Biochemist: The target is a DUF2383 domain-containing protein from an Alkalilimnicola species: MSRAGVLHPSGGGLSSNGGSRARGVCGVWREDKQVALDELIVACREAADRYRYDAQLLGESAIAELFLRLAEERQGWAERLERRLRELGDMPSVPDPEWEVLQNWKERLRAGLGGSAPEALLAAREEGEKALAQALSQALQQDLAPAAREDLQRMQGLLAQGRQQLADAHASRA

The starting minibinder is: DFENVIDFEDFDNLSDDKQALIDEVLELMEERMEEYRRERRRGRHRGSLRYFVILVYYLIKQILA

Here is the predicted structure of the unmutated complex.
């Protein structure tokens, strides 16, 4: 039903596997909820990677410990959501190593220009949390199974708590 | 292993001109990475980031030399 409109305007040129043209190996038609969950999984893994990398830049500190806790939490979200996606008969996206290299280099370049101060890293992680919240909200707009919806609602509450912890850490340094 | 090619000690005494060049590299990276993300969302075959990674590496090494 929702895919009929997507197929009609692009059916000949872009493939009949409509779900935002997200690539599966077999060309199986993905539903919008599967695409949204996969995008959320990617966002969670990227957030975890960013927290871990920034914690390494900071060395031992209370902010680095906060970052490592938030990284572990977001990694756990990704792992749980991957199981949900596989229960739908889908496969999670494979990480792109070149993308991760470029992200890490951006962090190092910013750090080298005076952006390694804890305040700058806190600001960067606050922006990352905002993007993660948007991805989570978009996934919640889908017609999810009740168990998956409950997972996302729980993550939404935990995300708000993490954002508060970042804001508190940032304010205490100003 | 590309991750460790940038040395923070090389950044400690960068001239203003070199800092400006690093800013330009950052802008280039942001633009290319956003383009790549848009291609991924559309589900089209994405161009490889490999040559871009090599380009960025070379630019950084030239600036820090």
């Amino acid at each position: 039903m929702s895919r009929a409109g997507v197929l009609h305007p692009s059916g000949g040129g872009l493939s009949s596997n409509g779900g935002s043209r997200a690539r599966g190996v077999c060309g199986v038609w993905r539903e919008d909820k599967q695409v949204a969950l996969d995008e959320l999984i990617v966002a969670c893994r990227e957030a975890a990677d960013r927290y871990r990398y920034d914690a390494q830049l900071l060395g031992e500190s209370a902010i680095a410990e906060l970052f490592l806790r938030l990284a572990e939490e977001r990694q756990g979200w990704a792992e749980r959501l991957e199981r949900r996606l596989r229960e739908l008969g889908d496969m999670p996206s494979v990480p792109d190593p070149e993308w991760e290299v470029l992200q890490n280099w951006k962090e190092r370049l910013r750090a080298g220009l005076g952006g390694s101060a804890p305040e700058a890293l806190l600001a960067a992680r606050e922006e990352g949390e905002k993007a993660l919240a948007q991805a989570l909200s978009q996934a919640l707009q889908q017609d999810l199974a009740p168990a998956a919806r409950e997972d996302l609602q729980r993550m939404q509450g935990l995300l708000a708590q993490g954002r508060q912890q970042l804001a508190d850490a940032h304010a205490s340094r100003a | 292993d590309f991750e460790n090619v940038i040395d923070f000690e090389d950044f400690d005494n960068l001239s203003d001109d070199k800092q400006a060049l690093i800013d330009e590299v950052l802008e280039l990276m942001e633009e290319r990475m956003e383009e790549y993300r848009r291609e991924r969302r559309r589900g089209r075959h994405r161009g490889s980031l490999r040559y871009f990674v090599i380009l960025v590496y070379y630019l950084i090494k030239q600036i820090l030399a």

Structural biologist: All structures and binding changes here are computed predictions, not measurements.

Biochemist: The first round is D23E+H45N. The binder's D23, in helix 1, grazes target L113, while its loop residue H45 has no stable contact. What happens to affinity?

Structural biologist: It is predicted to stay about the same, so the starting design stands. E23 keeps the charge and still only grazes L113, and N45 stays unengaged.

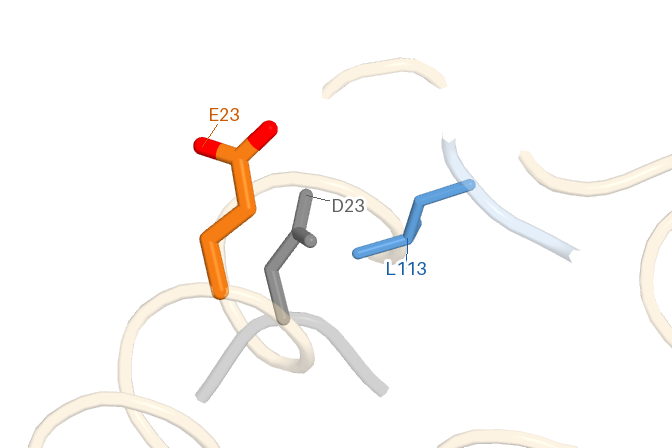
D23E beside target L113, with the old side chain gray, the new one orange and the target blue. Dashes in these pictures mark polar contacts in a single prediction; the text goes by what most predictions agree on, which may be fewer bonds.

Biochemist: What would you expect from F8L+F11K? In the binder's opening loop, F8 rests on target R108, and F11 on target L109 and G112.

Structural biologist: Expect roughly unchanged binding; neither is kept. L8 reaches both R108 and L109, perhaps compensating for K11, which merely brushes target G112 and G114.

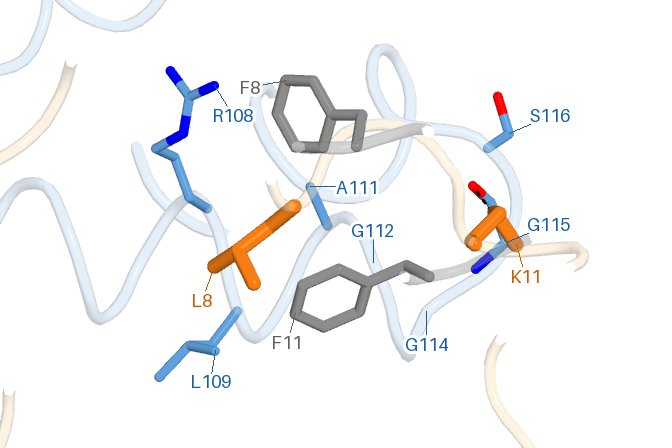
F8L+F11K near target R108, L109, G112 and G114.

Biochemist: How would you classify E3F+D23L+L26P+L49E? Loop residue E3 hydrogen-bonds to target N104, and D23 grazes L113. L26 lies against target K106, L109 and R110, and L49, in helix 2, against target E98, W99 and L102.

Structural biologist: Strongly detrimental in the prediction, with no reliable placement of the binder. Proline may disrupt helix 1, and glutamate may clash in charge with target E98, but neither is tested alone.

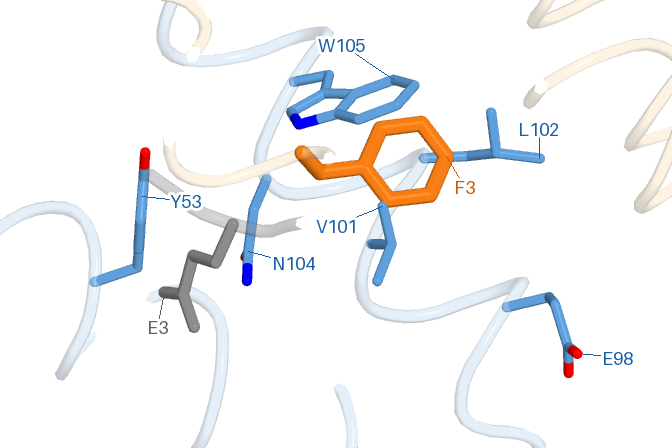
E3F overlaid on the earlier pose, near target V101, N104 and W105.

Biochemist: Does F2L+E3A+Q19K+L26I enhance binding? On the target, F2 touches V101 and W105, E3 bonds to N104, Q19 meets L113, and L26 covers K106, L109 and R110.

Structural biologist: No, predicted binding is essentially unaltered. L2 retains only V101, and A3 makes a backbone hydrogen bond to W105. K19 and I26 keep the old partners, which probably preserves the fit.

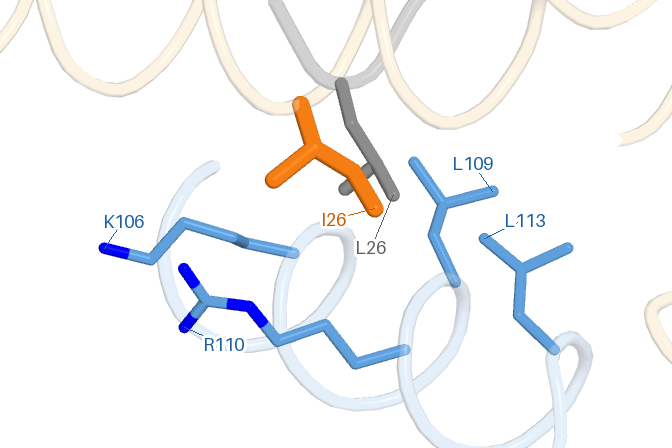
L26I among target K106, L109, R110 and L113.

Biochemist: What does R42Y+L49A do? The binder's R42, late in helix 1, has no lasting contact, while L49 sits on target E98, W99 and L102.

Structural biologist: It reduces predicted affinity. Y42 scarcely reaches target W29, A49 loses L102, and binder Y36 loses its hydrogen bond to target D96. Alanine plausibly leaves hydrophobic surface uncovered with too little compensation here, though Y42 may contribute.

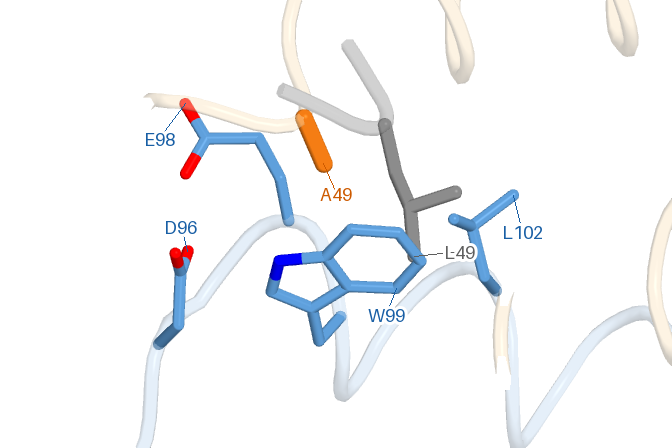
L49A beside target D96, E98, W99 and L102.

Biochemist: What should I expect from F2L+E3H, where F2 leans on target V101 and W105, and E3 bonds to target N104?

Structural biologist: Expect similar binding. The binder shifts, with L2 on V101 and H3 on target E100 and V101. This end of the loop seems able to settle in several ways.

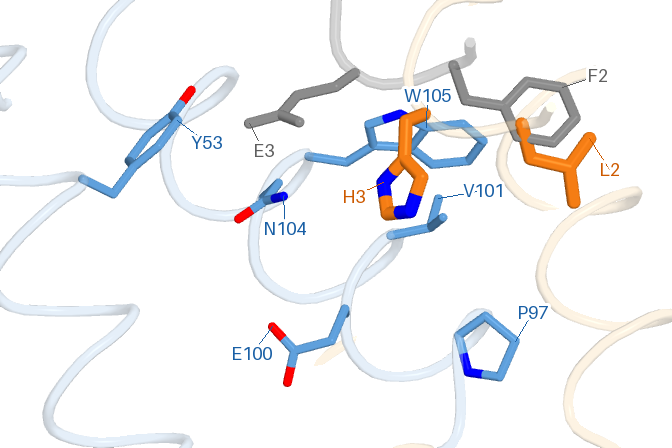
F2L+E3H near target E100, V101, N104 and W105.

Biochemist: Is E3F+I22V enhancing, neutral or detrimental? E3 has that N104 bond, and I22, in helix 1, contacts target L109 and L113.

Structural biologist: Neutral, as modelled. V22 keeps both partners, and F3 meets target P97, E98 and V101 in a shifted pose. Binder D7 and D10 gain salt bridges to target R108, but F2 loses its packing, so the effects may cancel.

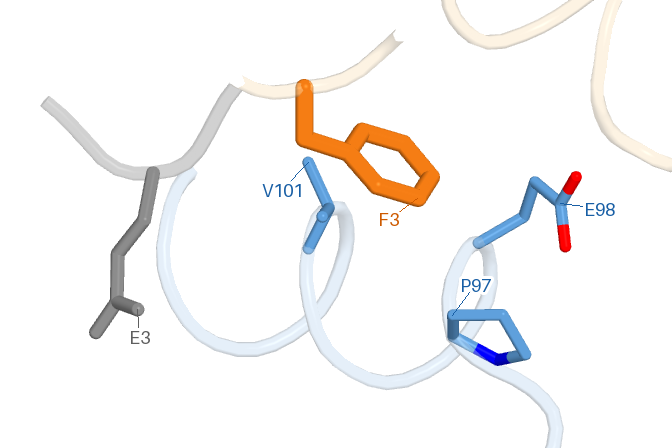
E3F near target P97, E98 and V101, with the old binder overlaid on the new pose.

Biochemist: Does R37K+R40Q improve binding? In helix 1, R37 forms a salt bridge with target E46 and touches W99, while R40 rests on target V42.

Structural biologist: No, computed binding hardly moves. K37 keeps W99 without the salt bridge, and Q40 disengages, suggesting that the lost contacts contribute little.

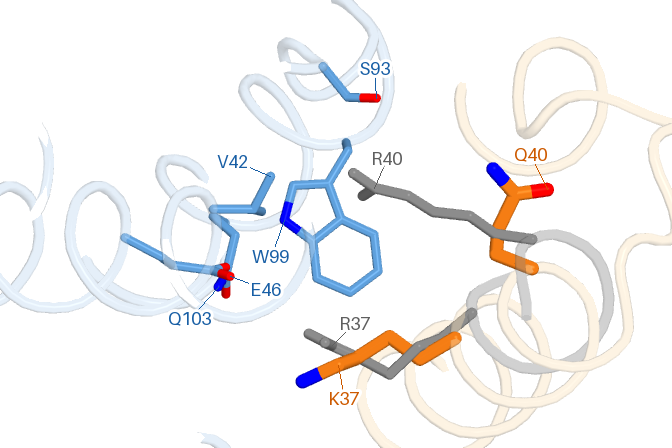
R37K+R40Q near target V42, E46 and W99.

Biochemist: How does F8D+I22N+D23M+L49Y affect affinity? On the target, F8 meets R108, I22 meets L109 and L113, D23 skims L113, and L49 covers E98, W99 and L102.

Structural biologist: The prediction leaves it about level, so the start remains the best design so far. D8 nearly lets go of R108, but N22 hydrogen-bonds to the L109 backbone, M23 presses on L113, and Y49 adds target D96. Gains and losses may balance.

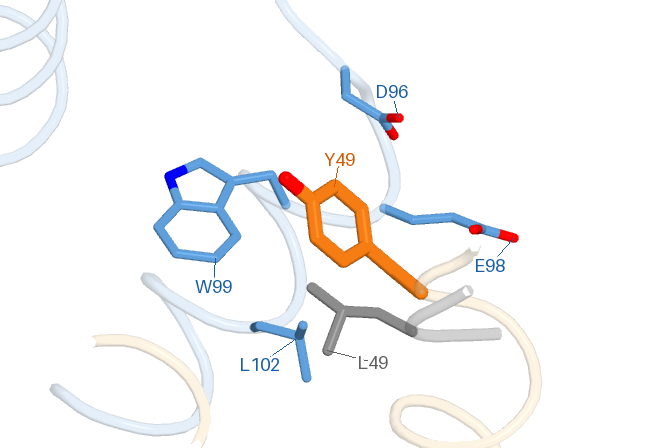
L49Y beside target D96, E98, W99 and L102.

Biochemist: What would you expect of F8K+E30S+M33N+F52I? F8 touches target R108, and E30 forms salt bridges with target K106 and R110. M33 lies on target W99, L102 and Q103, and F52 on L102.

Structural biologist: Expect much weaker binding. No trustworthy pose emerges, so there are no new contacts to read. Removing charge pairing and hydrophobic packing together is a likely cause, although no single change can be blamed.

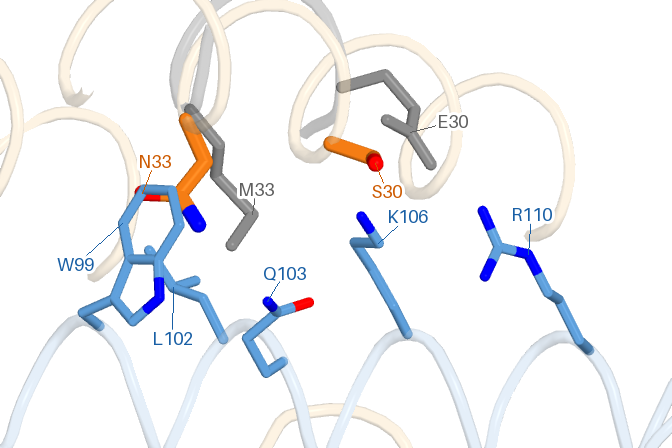
E30S+M33N overlaid on the earlier pose, near target W99, L102, Q103, K106 and R110.

Biochemist: How would you class L26I+E27A+G43E+L49A? L26 contacts target K106, L109 and R110, and L49 target E98, W99 and L102. The binder's helical E27 and loop residue G43 have no regular partners.

Structural biologist: Enhancing, by prediction, and it becomes the best design so far. I26 keeps its partners, A27 stays free, and E43 brushes target V35. A49 touches W99, and both it and binder R50 make backbone hydrogen bonds to E98. L49A also appeared in a weaker variant, so its companions probably matter, but none is isolated.

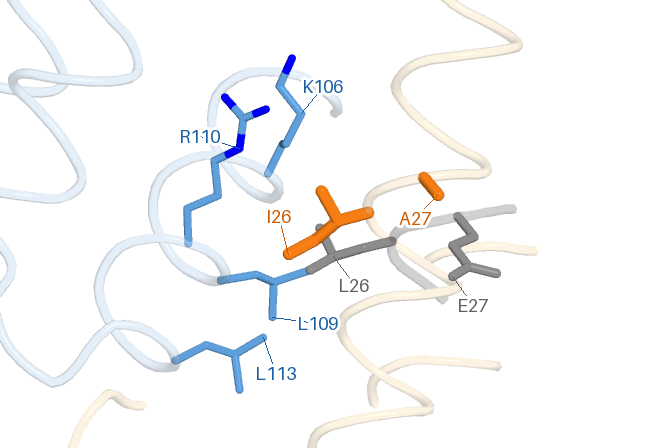
L26I+E27A near target K106, L109, R110 and L113.

Biochemist: Does E3A+D23E strengthen that design? Its E3 now only skims target W105, and D23 skims target L113.

Structural biologist: Yes, predicted binding improves, and both changes carry forward. A3 settles on target V101, and E23 properly reaches L113, perhaps through its extra methylene. Each appeared earlier in a neutral round, so the benefit may depend on their pairing or background.

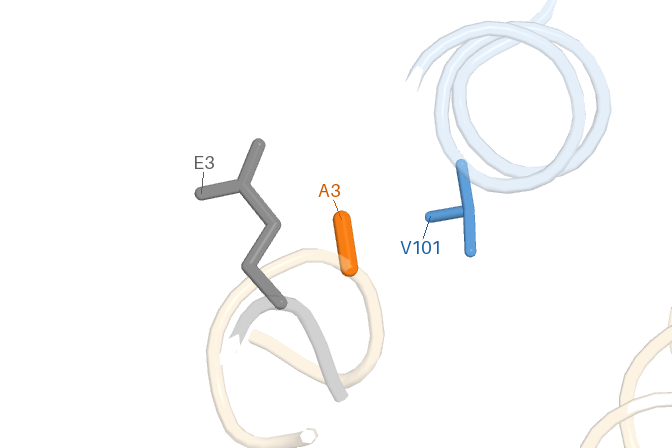
E3A beside target V101, with the old binder overlaid on the new pose.

Biochemist: What does D7N+E9D+F11L+E43G do? In the binder's loops, D7 is unengaged, E9 grazes target R108, and F11 rests on target L109 and G112. E43 now touches target V35 and forms a salt bridge with target R30.

Structural biologist: It sharply reduces predicted affinity. L11 keeps its partners, but N7, D9 and G43 have none. The pose shifts, and binder M33 loses target L102. Losing the R30 salt bridge could be part of the cause.

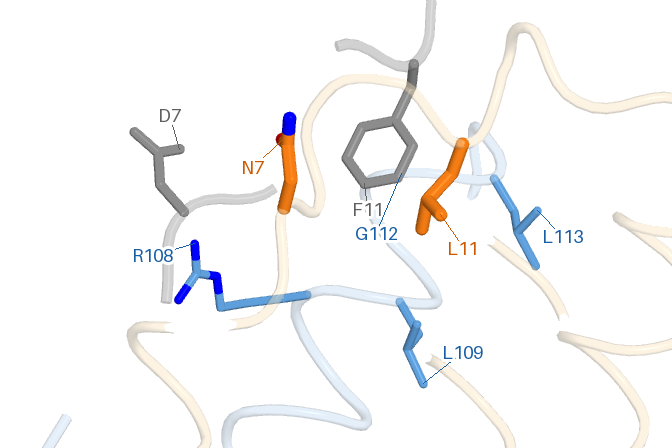
D7N+F11L near target R108, L109, G112 and L113.

Biochemist: What do you expect from D12E+A49L? The binder's loop residue D12 has no stable contact, and A49 has just its backbone bond to target E98.

Structural biologist: Expect stronger binding; this is the new best design so far. L49 again covers target E98, W99 and L102, and binder Y36 regains its bond to target D96. E12 stays unengaged, so leucine filling that patch is the likelier explanation, though the changes come together.

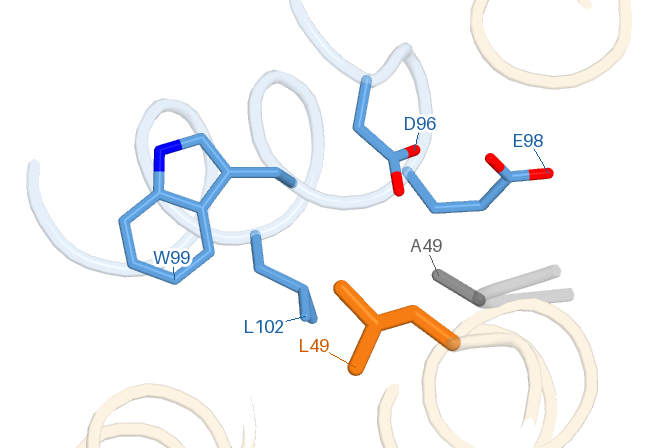
A49L beside target D96, E98, W99 and L102.

Biochemist: How do you rate F11I+M29Q+M33W+V56M? On the target, F11 touches L109 and G112; M29 touches L102, W105 and K106; M33 touches W99, L102 and Q103; and V56 touches W105.

Structural biologist: Severely detrimental in the prediction, with no dependable binding arrangement. Polar glutamine and bulky tryptophan may fit poorly where flexible methionines lay against hydrophobic surface, but the other two changes could also matter.

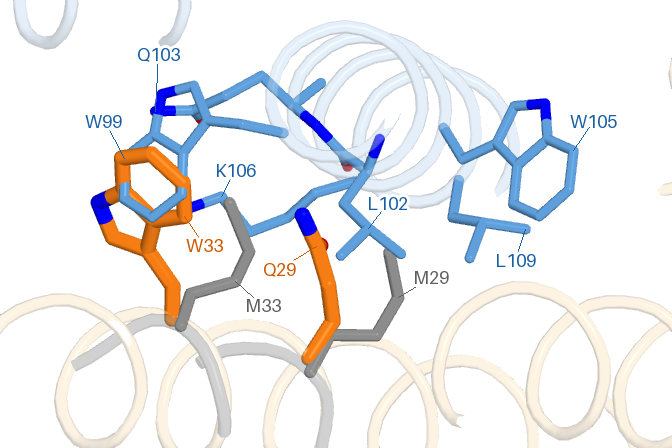
M29Q+M33W overlaid on the earlier pose, near target W99, L102, W105 and K106.

Biochemist: Does E43G+H45N enhance binding? In the current design, neither loop residue holds a steady contact with the target.

Structural biologist: No, predicted binding falls steeply. Neither replacement engages the target, so contacts don't explain it. H45N was tolerated in the first round, which casts suspicion on glycine, perhaps through loop flexibility or lost charge.

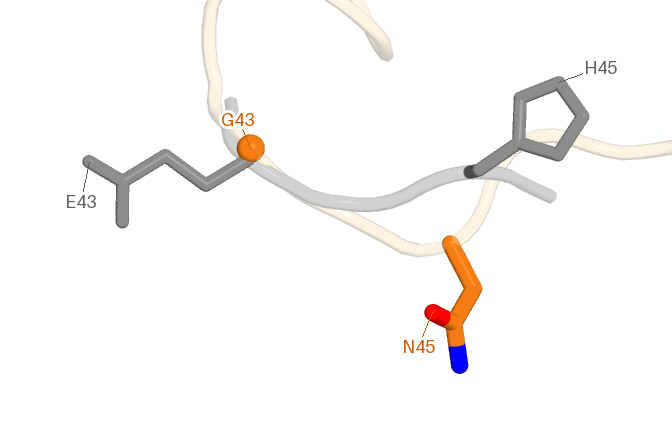
E43G+H45N with the old binder overlaid on the new pose and no target residue close enough to draw.

Biochemist: What happens to affinity with A3F+Q19F? A3 now lightly touches target V101, and Q19, in helix 1, rests on target L113.

Structural biologist: Computed affinity drops greatly. F3 meets target E98 and V101, and F19 target L109 and L113, but the binder shifts and its F8 loses target R108 and L109. The added rings may win local contacts at the expense of the overall fit.

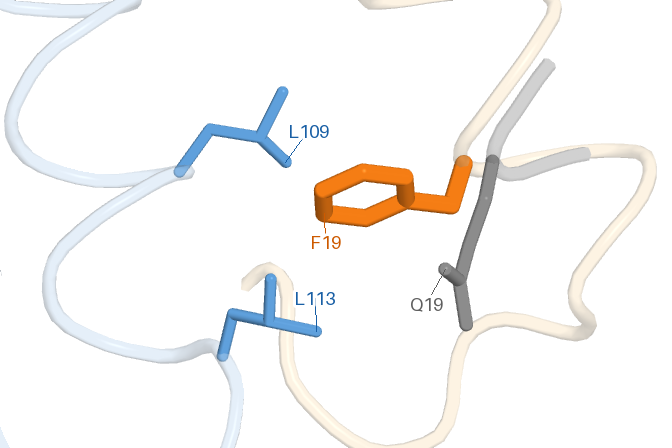
Q19F near target L109 and L113, with the old binder overlaid on the new pose.

Biochemist: What would you anticipate for F2L+E43G? F2 now lies on target E98, while E43 has no consistent partner.

Structural biologist: Expect far weaker binding. L2 touches target V101 and makes a backbone bond to W105, while G43 stays free. The pose shifts, and binder D7, F8 and D10 lose their polar links to target R108. Every round restoring G43 fares badly, which implicates it without isolating it.

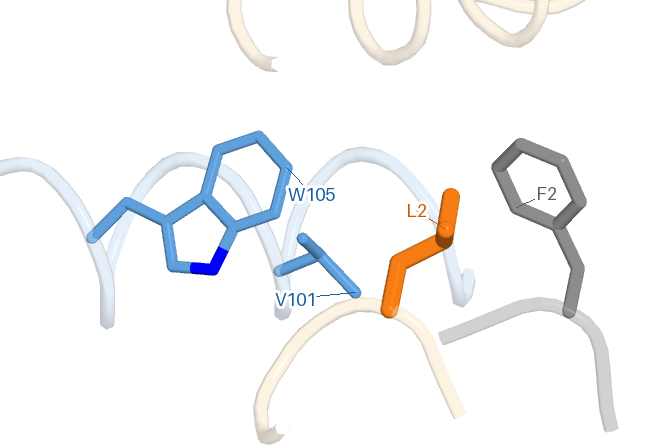
F2L near target V101 and W105, with the old binder overlaid on the new pose.

Biochemist: Is F2L+I26L enhancing, neutral or detrimental? F2 contacts target E98, and I26 target K106, L109 and R110.

Structural biologist: Neutral in the prediction, and not kept. L26 holds the same partners, and L2 again meets target V101 and W105. The salt bridges to target R108 vanish here too, so the previous round's drop more likely reflects E43G.

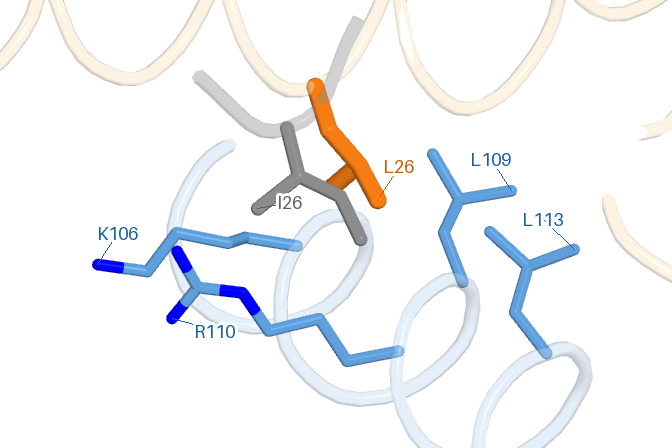
I26L among target K106, L109, R110 and L113.

Biochemist: Which design is best overall?

Structural biologist: The one carrying E3A+D12E+D23E+L26I+E27A+G43E, with a confidently modelled interface and far better predicted binding than the start: DFANVIDFEDFENLSDDKQALIEEVIALMEERMEEYRRERRRERHRGSLRYFVILVYYLIKQILA

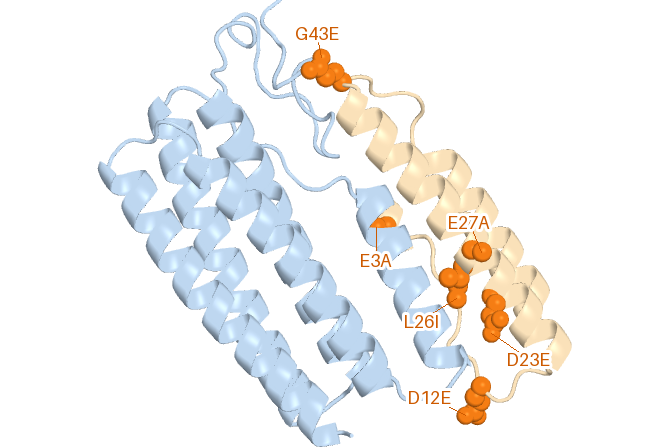
The final complex, with the target pale blue, the binder pale orange and side chains that differ from the start as orange spheres.

Biochemist: What does this target want from a binder?

Structural biologist: The predictions favor hydrophobic cover along the target's helical W99, L102, W105, L109 and L113. The binder supplies I22, isoleucine or leucine at 26, M29 and M33 from helix 1, and L49, F52, V53, V56, Y57 and I60 from helix 2, helped by loop residues F8 and F11. Leucine appears preferable to alanine at 49.

Around that core, binder E30 pairs with target R110, R50 with target E98, and Y36 with target D96. The predictions also favor a small residue at binder position 3 together with glutamate at 23, and glutamate at 43 despite its lack of a steady final contact. Salt bridges to target E46 and R108 look dispensable.

They disfavor combinations that put proline in helix 1 and an acid at 49, swap the central methionines for polar or bulky residues, add aromatic rings at both 3 and 19, or return glycine to 43. Every round combines changes, so each single-position preference remains an inference.